The target is a RES domain-containing protein from Pseudomonadota, possibly just one domain of it: MEVRNTQQRLEVAAIHRWSVAQVRLGLLEESPNWDADSPWHNSRFRDPASGQAWVVYVADHAWSGEVRLLDGRAPG

The starting antibody Fv, numbered sequentially along each chain, is: VH: QVQLVQSGAEVKKPGSSVKVSCKASGGSFSNSFVSWVRQAPGQGLEWMGGINPSDGYTNYAQKFQGRVTITADESSAYMELSSLRSEDTAVYYCATGDGSYSGGASIYWGQGTLVTVSS VL: DIQMTQSPSTLSASVGDRVTITCRASQNIKNRLAWYQQKPGKAPNLLIYKASTLQTGVPSRFSGSGSGTEFTLTISSLQPDDLATYYCQQAYDLYTFGQGTKVEVK

Predicted structure:
């Protein structure tokens, strides 16, 4: 799956679900509560093969959530 | 800054329905949840439900499930309450936040719409 | 549903007093807690969001603290303009308001 910056609710949910599944398979690393000051549930995911990392802020009733890339460039 | 402008006061008979509108002045709603909150005379604030206008995501308080319908377009949100009773006499507010920054808190509030239900 | 319990329901204090209002959640809501002030005949006005962050334009005598299940709104030196009803609101799982605290100035 291509991981990209997004605030679209369904896309955020799809990337999150995929990321969690990859962690269960041992293919990604997860750092839960990565942004500890955020009011939103969040995790950082890292692909050890590519070094790509991203944070997922989980959607809820009040906000669509967000996926933000962390690969050494400031996410948008 | 966003201003929320609501439709005017209404007087309704029991058993009827009411639809209250909320318009974002000078533009559209951002990626923020729009809530409907009511306040009966002398009582506290009561959240009824809301919608994110950007994706149509909608939720209702359990108390109002089945009687309330909330809809939106880019610049307006609507709340319809059916099967009105005298206990539904209240001021109805719309309110919205500022995307992800407020943690779901409501920064902007409409002026309120008085709905009176009398036999 | 997450229940929010405010205390006290009513308080009366003198100008200059330190005023404390508490709000207790029935479950952990992290910092997803807001405080509102409502004056008679007006819409509520946001004071504090994320438990402790002061909204722009709110006087610095207002502060919020707490996380998880217990939260406090403090007015360090009560002013006549602070006559209002104060509500907490959780935003963790849908929305729930506390029942309100009416503040009267002696």
């Amino acid at each position: 799956m291509e991981v990209r910056n997004t605030q679209q609710r369904l896309e955020v949910a799809a990337i999150h679900r995929w990321s969690v599944a990859q962690v269960r398979l041992g293919l990604l690393e997860e750092s839960p509560n990565w942004d500890a000051d955020s009011p939103w549930h969040n995790s950082r995911f890292r692909d050890p093969a590519s070094g790509q990392a991203w944070v997922v802020y989980v959607a809820d009733h009040a906000w669509s959530g967000e996926v933000r890339l962390l690969d050494g460039r400031a996410p948008g | 800054q966003v201003q929320l402008v609501q439709s005017g006061a209404e007087v309704k008979k029991p058993g009827s329905s009411v639809k209250v509108s909320c318009k974002a002045s000078g533009g559209s709603f951002s990626n923020s949840f729009v809530s409907w909150v009511r306040q009966a005379p002398g009582q506290g604030l009561e959240w009824m439900g809301g919608i994110n206008p950007s994706d149509g995501y909608t939720n209702y308080a359990q108390k109002f499930q089945g009687r309330v319908t909330i809809t939106a377009d880019e610049s307006s949100a609507y709340m319809e309450l059916s099967s009105l009773r005298s206990e539904d006499t209240a001021v109805y507010y719309c309110a919205t936040g500022d995307g992800s920054y407020s943690g779901g808190a409501s920064i902007y509030w409409g002026q309120g719409t008085l709905v009176t239900v009398s036999s | 549903d997450i229940q929010m319990t405010q205390s006290p329901s009513t308080l009366s204090a003198s100008v200059g007093d330190r005023v404390t209002i508490t709000c207790r959640a029935s479950q952990n809501i992290k910092n997803r807690l807001a405080w509102y002030q409502q004056k008679p005949g007006k819409a509520p006005n946001l004071l504090i969001y994320k438990a402790s962050t002061l909204q722009t334009g709110v006087p610095s005598r207002f502060s919020g603290s707490g996380s998880g299940t217990e939260f406090t709104l403090t007015i360090s030196s009560l002013q006549p303009d602070d006559l209002a009803t104060y509500y907490c609101q959780q935003a963790y799982d849908l929305y729930t308001f506390g029942q309100g605290t009416k503040v009267e100035v002696k």

All structures and outcomes here are computed predictions that have not been tested experimentally.

Round 1 tries heavy-chain Phe33→Ile/Asp55→Ser, which is predicted to impair binding severely. In the starting design, Phe33 rests against target His61 and Ala62, and Asp55 forms a salt bridge with target Arg9. With both ring and charge gone, the antibody cannot be placed reliably, and either loss could be responsible. The starting design remains the baseline.

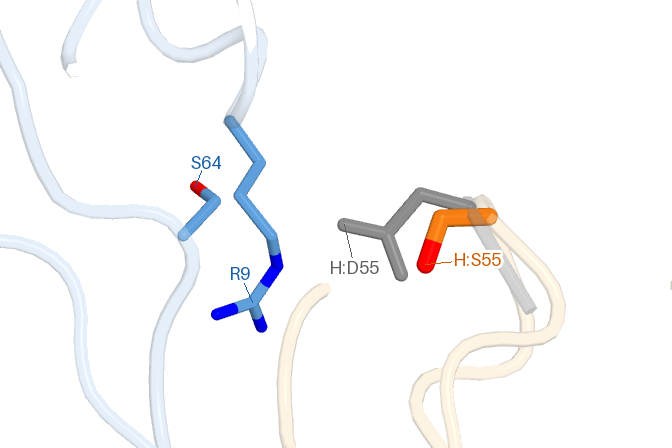
Heavy-chain Asp55→Ser overlaid on the baseline pose near target Arg9 and Ser64, with the old side chain gray, the new one orange and target residues blue. Each close-up shows one of several predicted models, with close polar atoms joined by dashes; only those that persist from model to model count as bonds in the text.

Round 2 makes heavy-chain Phe33→Tyr/light-chain Ala91→Ser, and the modelled interaction gets stronger. Tyr33 keeps the packing against target His61 and Ala62, and Ser91 keeps alanine's backbone hydrogen bond to His61. Elsewhere, light-chain Lys30 gains a hydrogen bond to the backbone of target Ser38, so the benefit may be indirect. Both edits enter the baseline.

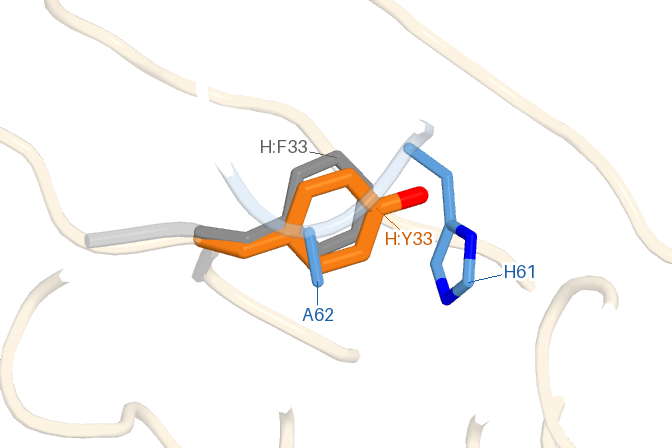
Heavy-chain Phe33→Tyr beside target His61 and Ala62.

In round 3, heavy-chain Asn59→Tyr/light-chain Arg32→Tyr is predicted to be very harmful. Asn59 only grazes target His61, but Arg32 lies against target Pro39 and Trp40, hydrogen-bonds to the Pro39 backbone and pairs with Asp60. Tyrosine cannot supply that salt bridge, which may be why no dependable pose emerges. Neither edit is kept.

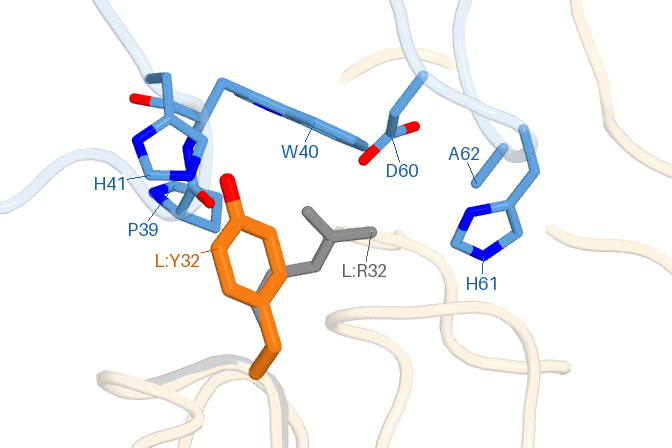
Light-chain Arg32→Tyr overlaid on the baseline pose near target Pro39, Trp40 and Asp60.

Round 4, heavy-chain Asp55→Tyr/Gly104→Phe, is expected to give a much weaker binder and is dropped. Asp55 can no longer pair with target Arg9, and a bulky ring replaces a CDR-H3 glycine that skims target Trp40 and Ala62. The variant's placement is uncertain, so lost charge and crowding are both only plausible causes.

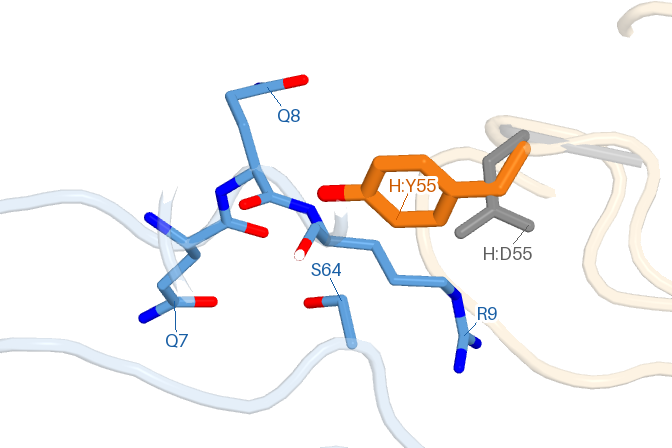
Heavy-chain Asp55→Tyr overlaid on the baseline pose near target Gln7, Gln8, Arg9 and Ser64.

Round 5 introduces heavy-chain Ser102→Phe/Ile107→Pro, which is predicted to improve binding. Neither CDR-H3 position touches the target consistently, before or after. Light-chain Lys30 gains packing against target Pro39, while heavy-chain Ser100 loses its backbone hydrogen bond to target Trp40. These contacts do not clearly explain the gain, though proline might restrict the loop's shape. The pair is carried forward.

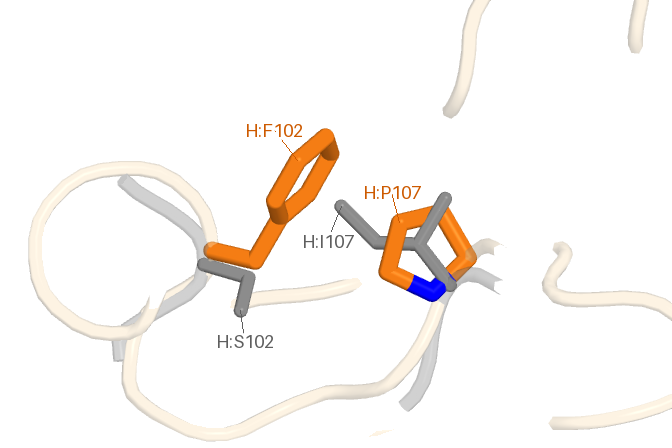
Heavy-chain Ser102→Phe/Ile107→Pro, with no target residue close enough to draw.

With heavy-chain Ser100→Arg/light-chain Lys50→Pro in round 6, the modelled interaction gets much weaker. Arg100 still meets target Trp63 and adds a backbone hydrogen bond to Trp40 and a salt bridge to Glu66, although it approaches the positive Arg68. Pro50 gives up lysine's contact with target Pro39, and light-chain Asn31 loses its bond to the target Asp37 backbone. Disruption of CDR-L2 or charge repulsion may outweigh the gains. The baseline stands.

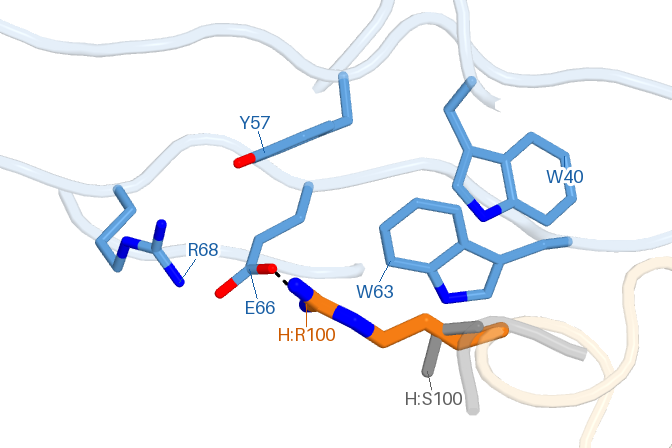
Heavy-chain Ser100→Arg among target Trp40, Trp63, Glu66 and Arg68.

Round 7 tests heavy-chain Tyr33→Ile/light-chain Asn31→Ser, which is predicted to be very harmful and is discarded. In the baseline, Tyr33 covers target His61 and Ala62, while Asn31 bonds to the target Asp37 backbone and touches Pro39. As in round 1, a variant carrying Ile33 has no trustworthy pose. A β-branched side chain may fit badly here, but a second edit clouds both cases.

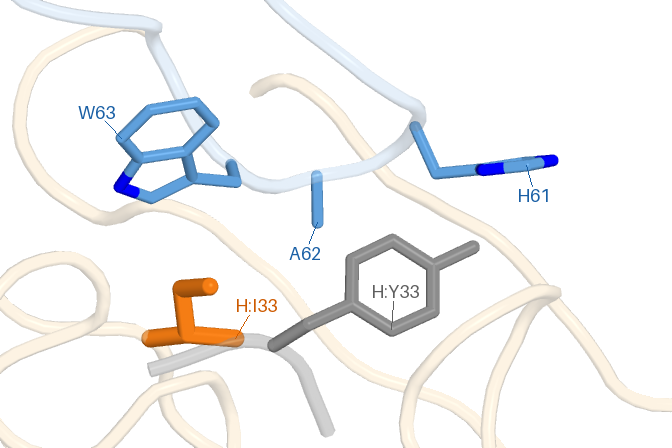
Heavy-chain Tyr33→Ile near target His61, Ala62 and Trp63.

Round 8, heavy-chain Asn31→Asp/Tyr33→His, is expected to yield a weaker binder. His33 preserves the contacts with target His61 and Ala62, and heavy-chain Asn59 now leans on His61 too. However, Asp31 loses asparagine's hydrogen bond to target Gln7, and light-chain Asn31 lets go of target Asp37. Those lost bonds may explain the decline, and the baseline is unchanged.

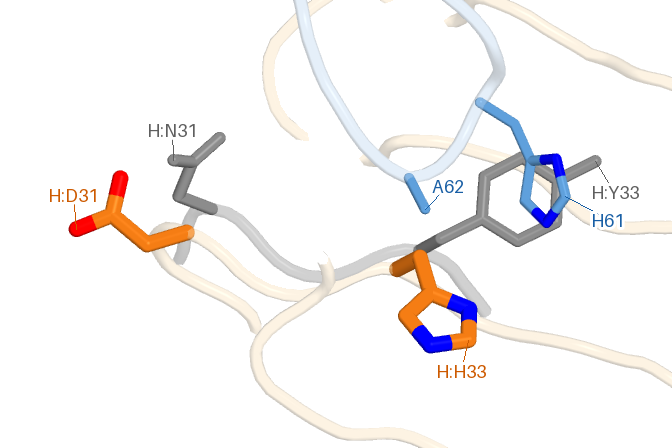
Heavy-chain Asn31→Asp/Tyr33→His with target His61 and Ala62, the old binder overlaid on the new pose.

In round 9, heavy-chain Gly103→Ala/light-chain Leu94→Asn is predicted to impair binding. Ala103 presses against target Pro39 and Trp40, which glycine hardly reaches. Asn94 retains the backbone hydrogen bond to target His61 but loses leucine's packing there, and the bond from light-chain Asn31 to target Asp37 disappears. The added methyl apparently cannot make up for those losses, so both edits are left behind.

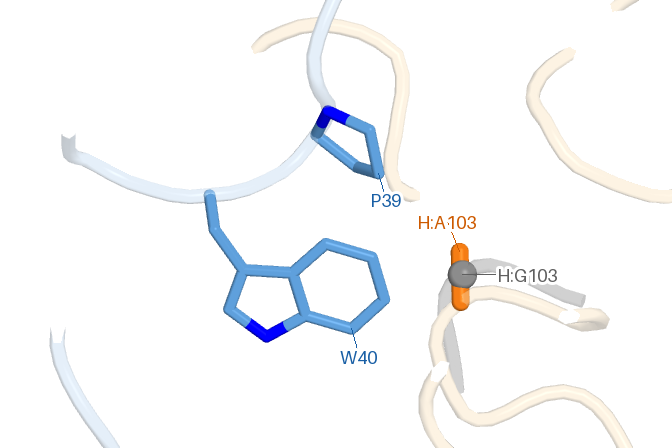
Heavy-chain Gly103→Ala next to target Pro39 and Trp40.

Round 10 brings light-chain Lys30→Ile/Leu94→Val, and the modelled interaction weakens sharply. Val94 maintains both kinds of contact with target His61. Ile30 merely brushes target Ser38, Pro39 and His41, whereas lysine bonds to the Ser38 backbone and lies along Pro39. That points to the loss of a long hydrogen-bond donor as the likelier cause. The pair is rejected.

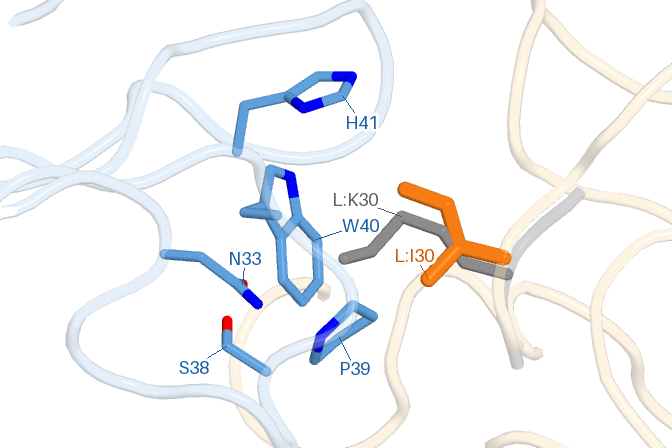
Light-chain Lys30→Ile by target Ser38, Pro39, Trp40 and His41.

Round 11, heavy-chain Gly103→Arg/light-chain Tyr95→Trp, is predicted to impair binding greatly and is also set aside. Gly103 sits at the edge of target Pro39 and Trp40, and Tyr95 rests on target His61. Both replacements are larger, so crowding is possible, but without a credible pose there are no new contacts to interpret.

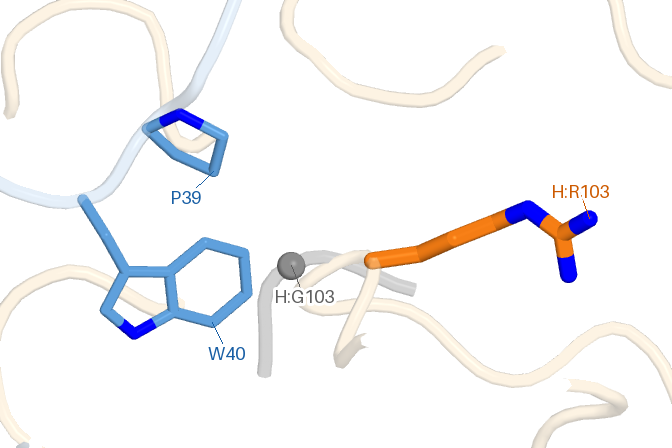
Heavy-chain Gly103→Arg near target Pro39 and Trp40.

For round 12, light-chain Asn31→His/Tyr95→Gly is predicted to be harmful. His31 holds the bond to the target Asp37 backbone and extends its packing from Pro39 to Asp37 and Ser38, while light-chain Lys30 gains a bond to the target Trp40 backbone. Gly95, however, scarcely reaches target His61, and light-chain Ser91 loses its bond to that histidine. The losses around His61 seem to dominate, and the baseline stays.

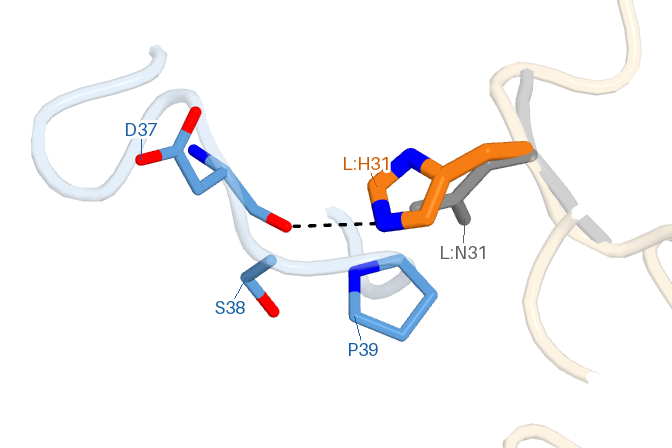
Light-chain Asn31→His alongside target Asp37, Ser38 and Pro39.

Round 13 makes heavy-chain Ser100→Lys/Ser106→Gln, and the result is expected to be a stronger binder. Lys100 keeps the contact with target Trp63 and adds a salt bridge to Glu66, despite nearby Arg68. Position 106 has no lasting target contact either way. The bridge plausibly outweighs the hydrogen bonds lost from light-chain Asn31 and Ser91 to target Asp37 and His61. Since arginine forms it too, round 6 may have suffered from Pro50 or from arginine's bulkier tip. Lys100 and Gln106 join the baseline.

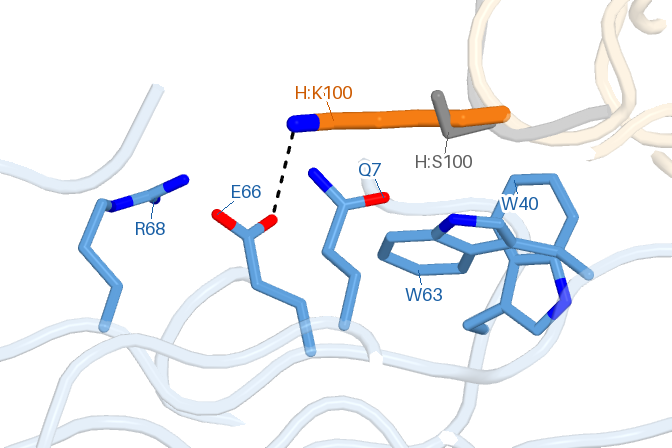
Heavy-chain Ser100→Lys among target Trp40, Trp63, Glu66 and Arg68.

In round 14, heavy-chain Tyr33→Leu/light-chain Asp93→Ser is predicted to be harmless, with no clear benefit. Leu33 contacts target Ala62 but no longer His61, which position 93 only skims as either residue. Light-chain Ser91 regains its bond to His61, while light-chain Lys30 stops packing against target Pro39. An aromatic ring at 33 therefore appears dispensable in this setting. The edits are not adopted.

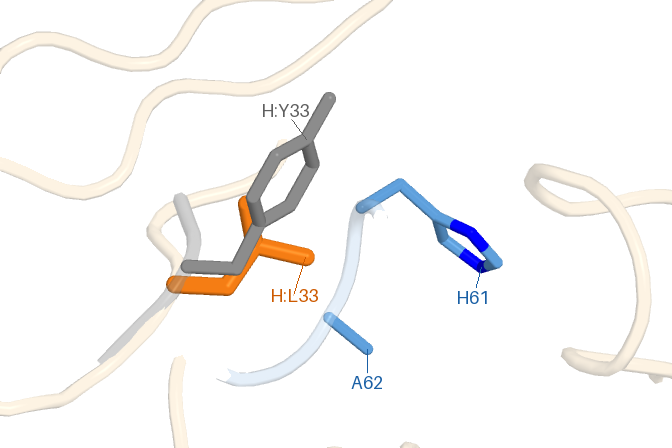
Heavy-chain Tyr33→Leu beside target His61 and Ala62.

Round 15 tries heavy-chain Asn31→Tyr/Gly103→Met, and the modelled interaction becomes far weaker. This Asn31 by now has no stable target contact, and tyrosine only grazes target Gln8. Met103 settles against target Pro39 and Trp40, and heavy-chain Lys100 also reaches Trp40. Meanwhile, light-chain Lys30 and Asn31 come off Pro39, and Lys30 loses its bond to target Ser38. Methionine may be displacing the light chain from this loop. The baseline is retained.

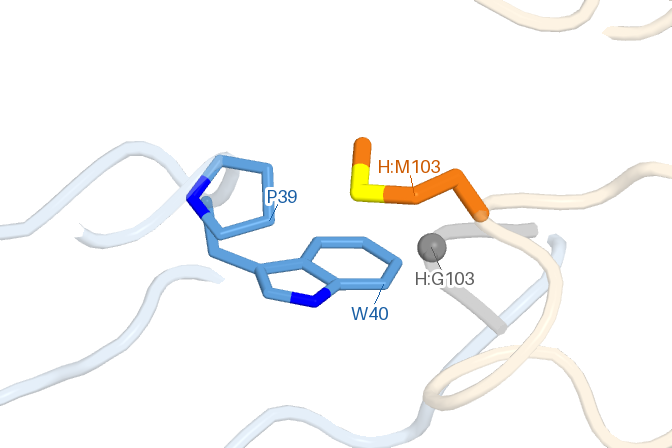
Heavy-chain Gly103→Met next to target Pro39 and Trp40.

Round 16, heavy-chain Asn52→Asp/Lys100→Ile, is predicted to be very harmful. Asp52 turns a marginal contact with target Arg9 into a salt bridge. Ile100 still touches target Trp63 but cannot pair with Glu66, and light-chain Lys50 loses its packing against target Pro39. The new bridge seemingly fails to compensate, though Asp52 could carry its own cost. Neither edit is kept.

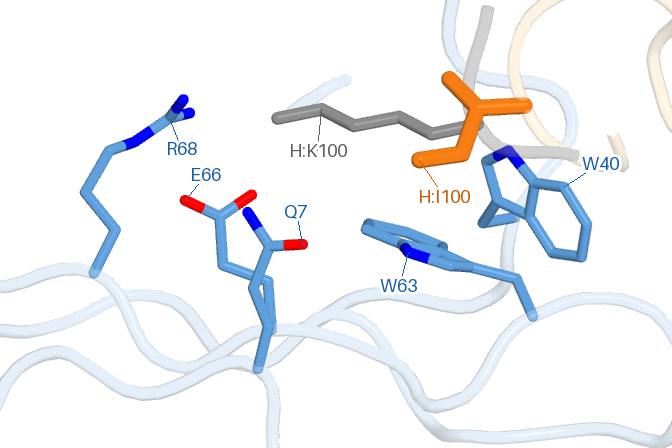
Heavy-chain Lys100→Ile among target Trp40, Trp63, Glu66 and Arg68.

The best design is the round 13 baseline, carrying heavy-chain Phe33→Tyr/Ser100→Lys/Ser102→Phe/Ser106→Gln/Ile107→Pro and light-chain Ala91→Ser. It is expected to be a much stronger binder than the starting design, with moderate confidence in the modelled interface.

Its sequence is: VH: QVQLVQSGAEVKKPGSSVKVSCKASGGSFSNSYVSWVRQAPGQGLEWMGGINPSDGYTNYAQKFQGRVTITADESSAYMELSSLRSEDTAVYYCATGDGKYFGGAQPYWGQGTLVTVSS VL: DIQMTQSPSTLSASVGDRVTITCRASQNIKNRLAWYQQKPGKAPNLLIYKASTLQTGVPSRFSGSGSGTEFTLTISSLQPDDLATYYCQQSYDLYTFGQGTKVEVK

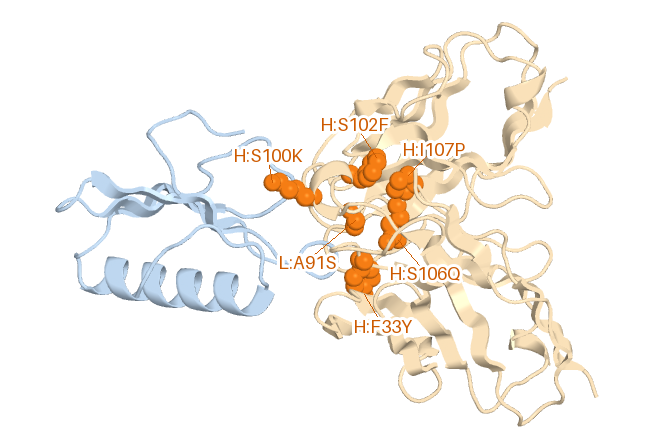
The final complex, with the target pale blue, the binder pale orange and side chains that differ from the start as orange spheres.

The predictions favor surrounding target His61 with aromatic or nonpolar side chains, here heavy-chain Tyr33 and Tyr57 and light-chain Leu94 and Tyr95, with leucine apparently tolerated at heavy-chain 33. Along the target loop from Ser38 to Trp40, they favor long hydrogen-bond donors at light-chain Lys30 and Arg32, supported by light-chain Asn31 and Lys50 on target Pro39 and light-chain Tyr92 on target His41. They also favor complementary charges: heavy-chain Asp55 for target Arg9, heavy-chain Lys100 for target Glu66, and light-chain Arg32 for target Asp60. Heavy-chain Phe102 and Pro107 are favored together without steady contacts of their own.

The changes to avoid appear to be removing those charges, placing isoleucine at heavy-chain 33, enlarging heavy-chain Gly103, and thinning the light-chain contacts with target Pro39 or His61. Every round changes two residues, so each single-position preference remains an inference.